User: What is the target?

Advisor: It is the transcriptional regulator MraZ from Croceitalea, possibly just one domain of it.

User: Where does this 84-residue minibinder sit on it?

Target: MDLFGQHYCKADAKGRVTLPTALKNQLMSVLNDDFILKRAIFQRCLELYPKSTFQKALAEVKRERRISREYDLFYRKYMAGVKPDVRVDADTGRFQIPKDLLEFAGITKEVSLHCGDGCIEIWDKQQYEEVLKEGDAVYPDVAESIFNKPNTEPKKVGEDE

Starting binder: DNSPSFEVLSQEVSKSKDGKAKILKLKAKYKSKKSGEEIIGEGTAFLGKGFALFTPRFDKKNVDDEVKRRFLILLMMKFAAINQ

In silico complex, binder last:
Amino acid sequence: MDLFGQHYCKADAKGRVTLPTALKNQLMSVLNDDFILKRAIFQRCLELYPKSTFQKALAEVKRERRISREYDLFYRKYMAGVKPDVRVDADTGRFQIPKDLLEFAGITKEVSLHCGDGCIEIWDKQQYEEVLKEGDAVYPDVAESIFNKPNTEPKKVGEDE
Amino acid sequence: DNSPSFEVLSQEVSKSKDGKAKILKLKAKYKSKKSGEEIIGEGTAFLGKGFALFTPRFDKKNVDDEVKRRFLILLMMKFAAINQ
């Protein structure tokens, strides 16, 4: 399932958010599933997955299992704070973000929603804007590293097209 | 574990010019079960104040999506290890 677009909403004092109609419509085929809400490993945002999509992603992580402290640490970080039974209301697109996840992501009121690889990233809007500014400062170095090497095709995820 | 996976060839950790972002450069080799062909993956991971970027790339044009995903997981795993 391919998700696209940048969207905005608000979180209330209890952490309830409503998916914008355009994004809800893109998720229509999976709204009857439970959802997984988790921390991103490397970013201060949340990731919202349809449960079936998360199960596939988790299976791929488990396929790389090996006896190593690196894998054990990665897996613990990958699964840290996972909320497995999140219900997104099929009619309204409303769901609840628990307090510990709100605090992790620094979400106060304004929320920015972005489409990731099979998930929705949930950001505090102001923090996301700061991330974009930081990325603009770093991106020329990254692009030079990628595009000045022969026989290289940038991946769509984390890439410009 | 007897599953085919990438063999790490090199791993370099550095910082950006301003010292604020950690950078991992990883090079690894995979032998394709389908063709026996060796595929070299190279990846850069950046971790700034509030974001991370992963830029995997390969020395072959027609790399299976499964192989690309396996390399990305390896890159994330190595990057997590340096950013405890």

Advisor: Its helix lies against the target's Phe42 and Phe74 and the acidic Glu60, Glu64 and Glu70. Its strands and a loop meet the target helix bearing Glu134, Val138 and Val142. Every structure and outcome here is predicted, not measured.

User: Does mutating the binder's proline 56 to tyrosine weaken or strengthen its grip?

Advisor: It strengthens the predicted grip, and this candidate becomes the reference for subsequent mutations. Proline grazes target Glu153 and Lys155; tyrosine grazes Val157 as the binder shifts. Such light contacts explain little, but removing proline may suit this strand.

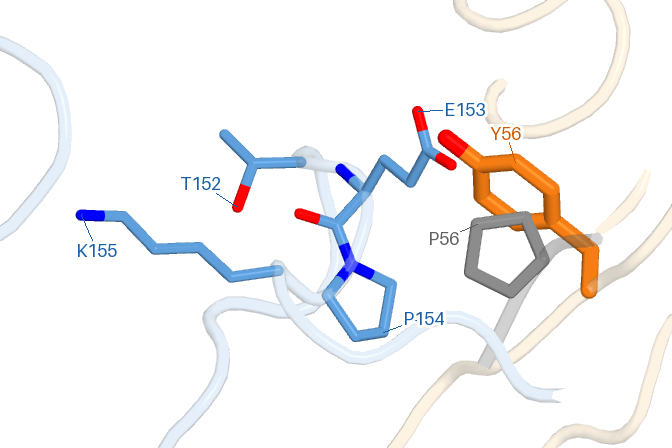
Proline 56 to tyrosine near target Glu153 and Lys155, with the old side chain gray, the new orange and target residues blue. The close-ups each come from a single predicted structure, whose polar contacts are dashed; the discussion ignores those that don't recur across predictions.

User: True or false: phenylalanine 51 to tyrosine, aspartate 59 to asparagine and glutamate 66 to tyrosine together strengthen binding.

Advisor: False; predicted binding is essentially unchanged, so the reference stays. The loop's ring at 51 extends its contact from target Val131 to Glu134, Gly135 and Val138, while position 66 loses its salt bridge to target Arg63. These may cancel. Position 59 stays uninvolved.

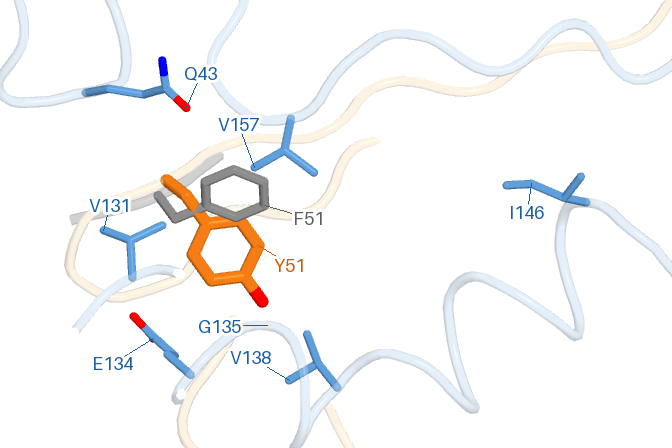
Phenylalanine 51 to tyrosine beside target Val131, Glu134, Gly135 and Val138.

User: What is the net effect of methionine 77 to tyrosine?

Advisor: A large predicted loss. This helix methionine nestles against target Glu70, Tyr71 and Phe74. Tyrosine keeps those and adds Arg66, but the binder shifts, suggesting a rigid ring fits worse than a flexible chain.

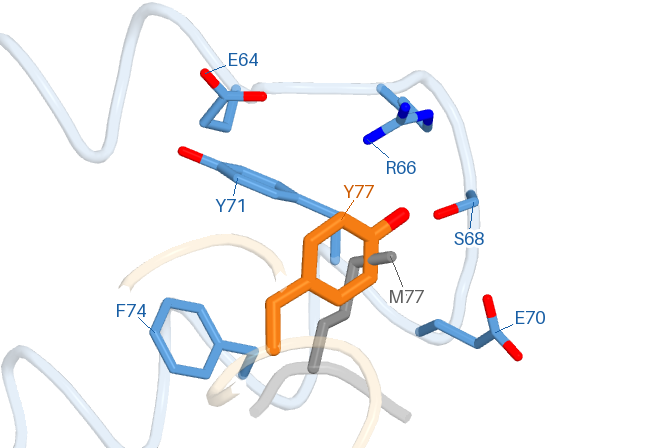
Methionine 77 to tyrosine among target Arg66, Glu70, Tyr71 and Phe74.

User: Do tyrosine 56 to valine, phenylalanine 58 to tyrosine and isoleucine 73 to glutamate sacrifice binding strength?

Advisor: Yes, heavily in the prediction, which yields no reliable placement. The strand residues 56 and 58 only skim the target, whereas the helix's Ile73 rests against target Glu60, Val61 and Glu64. Another acid there plausibly causes repulsion, though it is not tested alone.

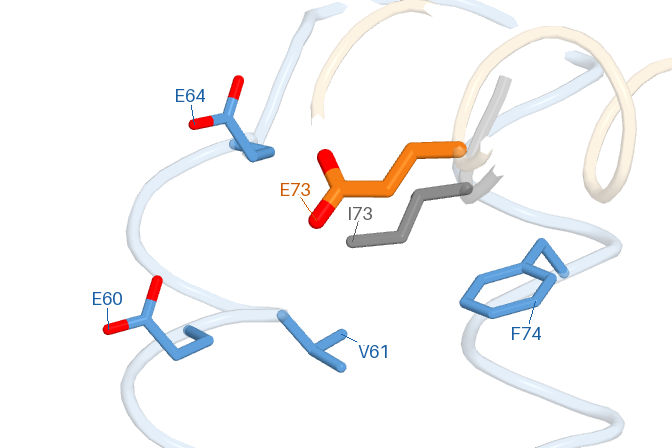
Isoleucine 73 to glutamate near target Glu60, Val61, Glu64 and Phe74.

User: What would you expect from phenylalanine 58 to leucine?

Advisor: Probably weaker binding, so it is dropped. Phenylalanine brushes target Asp160 and leucine brushes Glu161, which does not explain the predicted loss.

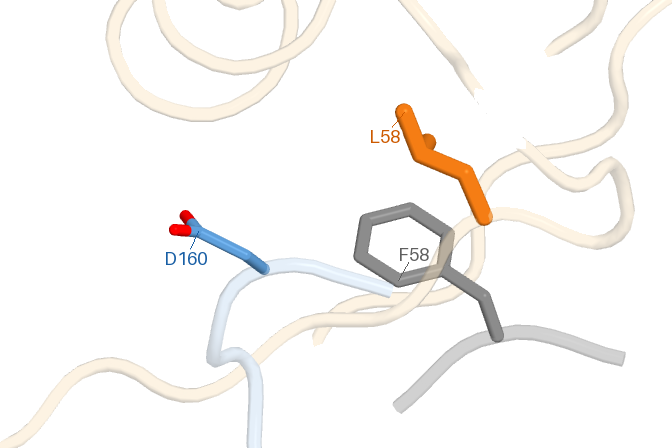
Phenylalanine 58 to leucine near target Asp160.

User: Do leucine 53 to aspartate, phenylalanine 58 to leucine and arginine 69 to glutamine reduce affinity?

Advisor: No, predicted affinity seems steady, and the reference stays. Strand position 53 gives up target Val142, 58 has no lasting contact, and helix position 69 loses its salt bridge to target Glu60. The shifted binder gains hydrogen bonds from its Ser5 to target Glu64, perhaps compensating.

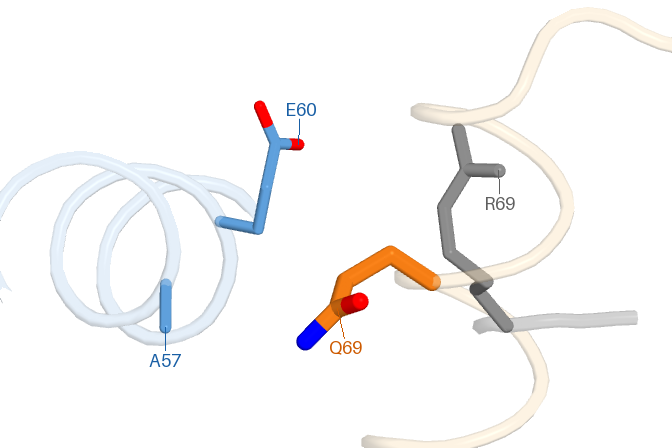
Arginine 69 to glutamine beside target Ala57 and Glu60.

User: Do phenylalanine 58 to aspartate, lysine 60 to alanine and lysine 78 to glutamate weaken or strengthen the grip?

Advisor: They greatly weaken the modelled grip. The helix's Lys78 pairs with target Glu70, and glutamate loses that contact. Positions 58 and 60 contribute little direct contact, so charge reversal is a likely cause, though 58 is also sensitive alone.

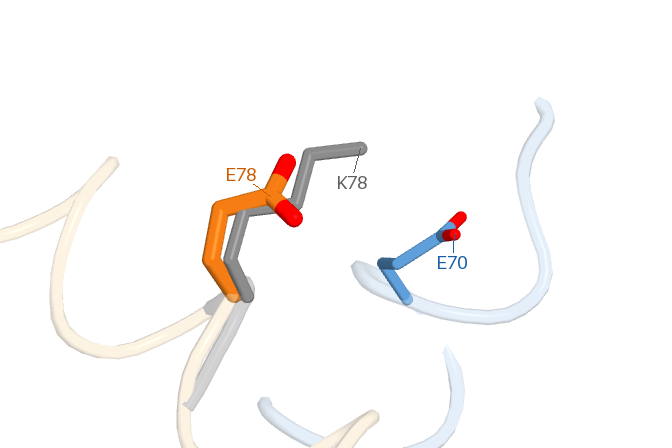
Lysine 78 to glutamate near target Glu70.

User: True or false: alanine 80 to valine strengthens binding.

Advisor: True, predicted binding improves, making this the reference. On the helix, alanine reaches only target Phe42; valine also meets Leu73, Phe74 and Lys77. Its extra methyl groups apparently fill a largely hydrophobic hollow.

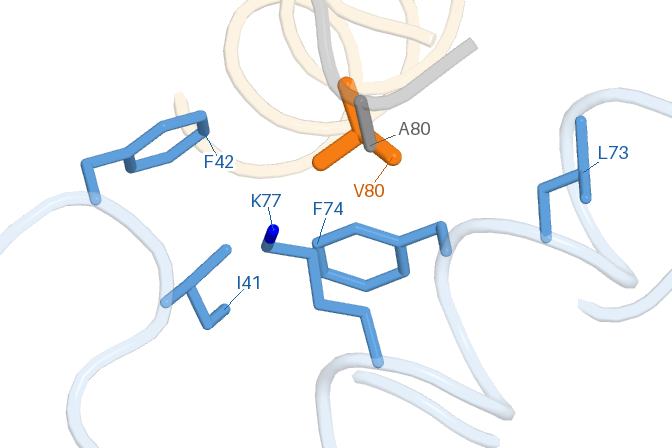
Alanine 80 to valine among target Phe42, Leu73, Phe74 and Lys77.

User: What is the net effect of serine 5 to lysine, phenylalanine 46 to tyrosine and methionine 76 to glutamine?

Advisor: A predicted gain, and all three enter the reference. Loop residue Ser5 skims target Arg66, while lysine lies against both it and Glu64, whose charge may suit it. Tyr46 retains target Val138 and Val142, and Gln76 retains Phe42 and Phe74. New backbone hydrogen bonds reach target Arg66 and Glu134. No single mutation can take the credit.

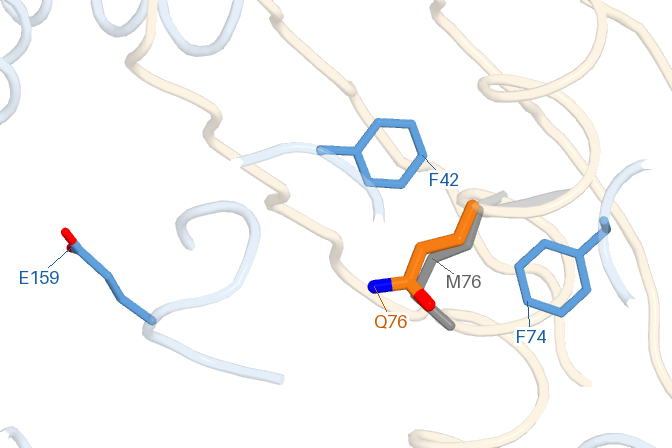
Methionine 76 to glutamine beside target Phe42 and Phe74.

User: Do arginine 57 to glutamine, lysine 61 to alanine and arginine 69 to glutamine sacrifice strength?

Advisor: No, predicted strength is preserved, leaving the reference unchanged. Strand position 57 trades a glancing contact with target Glu161 for Asn151 and a hydrogen bond to Thr152. That may offset Gln69 losing the salt bridge to target Glu60. Position 61 stays clear.

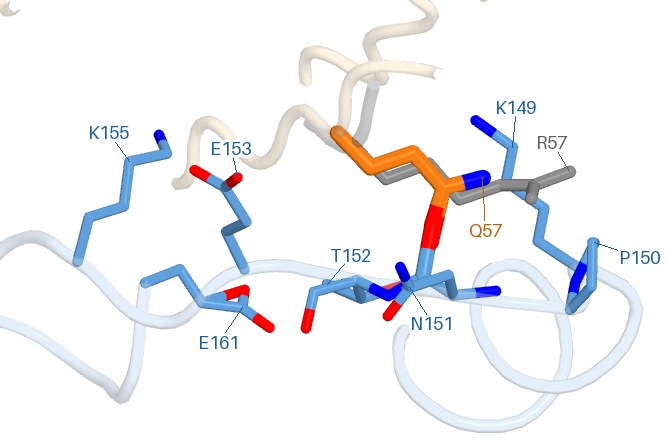
Arginine 57 to glutamine near target Asn151, Thr152 and Glu161.

User: What would you expect from leucine 47 to phenylalanine?

Advisor: Weaker predicted binding. Both strand residues touch target Phe42, but with phenylalanine, the binder's Gly50, Phe51 and Ala52 lose backbone hydrogen bonds to target Glu134 and Gln43. The bulkier ring may displace that stretch.

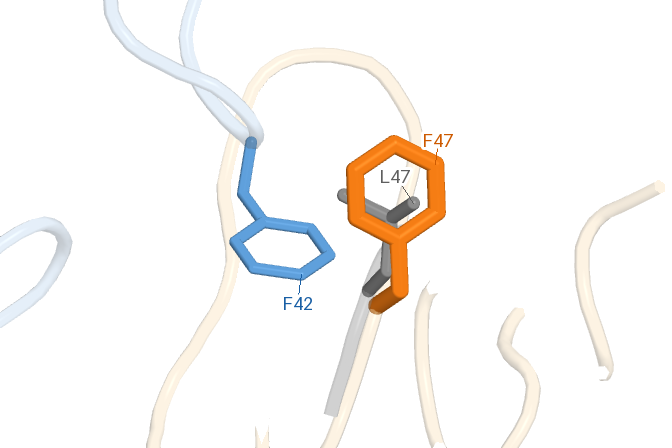
Leucine 47 to phenylalanine beside target Phe42.

User: Do leucine 53 to tryptophan, glutamine 76 to methionine and methionine 77 to tryptophan reduce affinity?

Advisor: Yes, predicted affinity falls sharply. Trp53 adds target Pro154 and Lys156, and Trp77 adds Ser68, but Met76 loses target Phe74 and the binder's Lys78 loses its packing against Glu70. Crowding at 77 would fit the tyrosine result, without being isolated here.

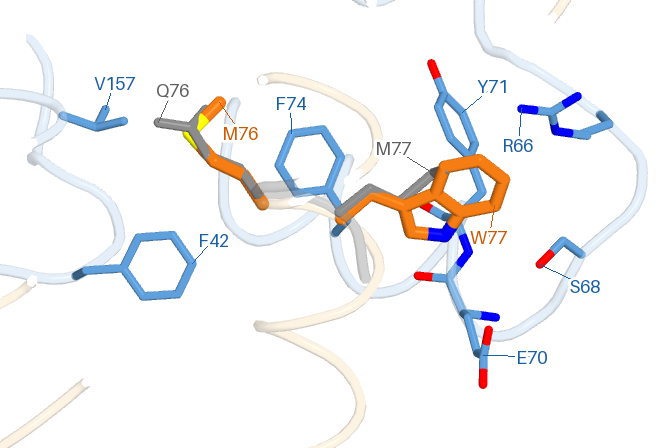
Methionine 77 to tryptophan and glutamine 76 to methionine near target Phe42, Glu70, Tyr71 and Phe74.

User: Do lysine 49 to arginine, phenylalanine 54 to tyrosine and leucine 74 to alanine weaken or strengthen the grip?

Advisor: They weaken the computed grip considerably. Tyr54 still meets target Phe42, and Ala74 loses faint contacts with target Glu64 and Arg66. The binder shifts, and loop positions 49 to 51 lose their backbone hydrogen bonds to target Glu134, which may matter most. Which mutation is responsible is unclear.

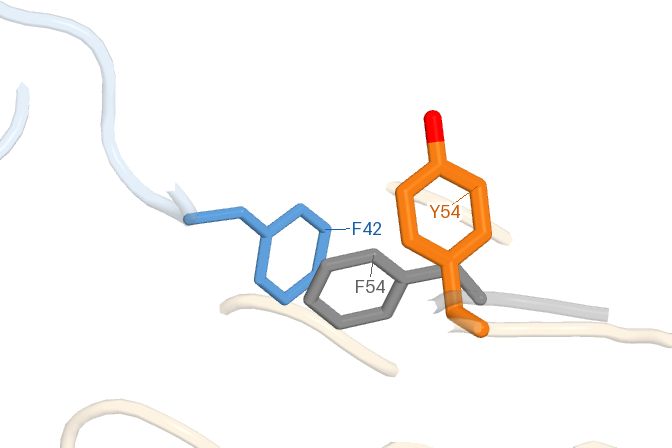
Phenylalanine 54 to tyrosine beside target Phe42.

User: True or false: valine 63 to threonine, lysine 68 to histidine and alanine 81 to lysine strengthen binding.

Advisor: False; predicted binding gets much weaker. Position 63 remains uninvolved, but His68 loses lysine's salt bridge to target Glu161. Lys81 keeps target Glu70 and adds Leu73, yet brings positive charge near the target's Arg69. Either helix mutation could hurt.

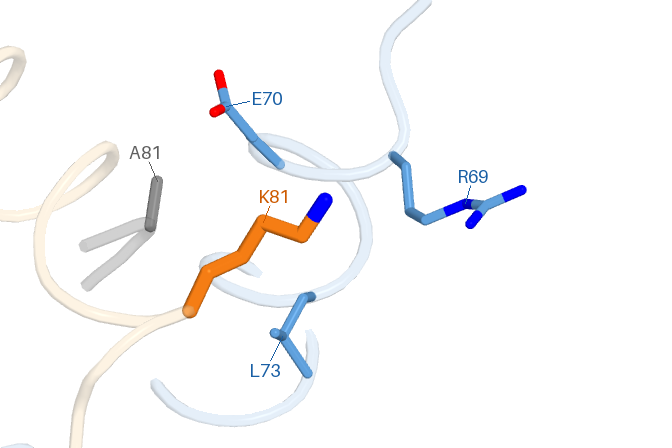
Alanine 81 to lysine near target Arg69, Glu70 and Leu73.

User: What is the net effect of glutamine 76 to isoleucine?

Advisor: A predicted loss. Both touch target Phe42 and Phe74, so contacts offer no explanation. Branching close to the backbone may suit this helix position less than glutamine or methionine does.

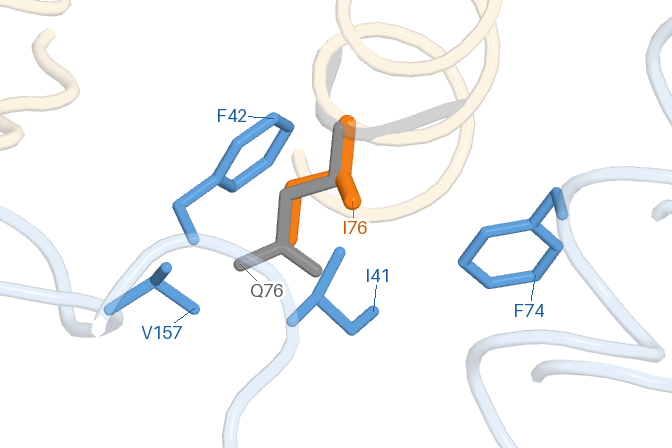
Glutamine 76 to isoleucine beside target Phe42 and Phe74.

User: Which candidate is best overall?

Advisor: The one carrying Lys5, Tyr46, Tyr56, Gln76 and Val80. It is predicted to bind far better than the start, with a confidently modelled interface.

Final binder: DNSPKFEVLSQEVSKSKDGKAKILKLKAKYKSKKSGEEIIGEGTAYLGKGFALFTYRFDKKNVDDEVKRRFLILLQMKFVAINQ

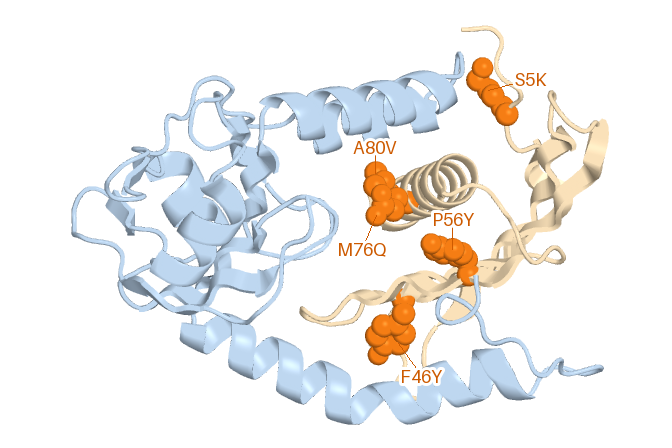
The final complex, with the target pale blue, the binder pale orange and the mutated side chains as orange spheres.

User: What does this target want from a binder?

Advisor: The predictions favor a close fit around target Phe42 and Phe74, using the binder's Leu47, Phe54, Ile73, unbranched Gln76, flexible Met77 and compact Val80. They favor aromatics at binder positions 46 and 51 against the target's Val138 helix, with backbone hydrogen bonds to Glu134 and Gln43 intact. Positive binder residues at 68, 70 and 78 complement target Glu161, Glu64 and Glu70, while Arg69 seems replaceable.

They favor keeping the binder's Tyr56 and Phe58, and disfavor rings at 47 and 77 and isoleucine at 76. From combined mutations, and so less certainly, they also argue against acids at 73 or 78 and lysine at 81.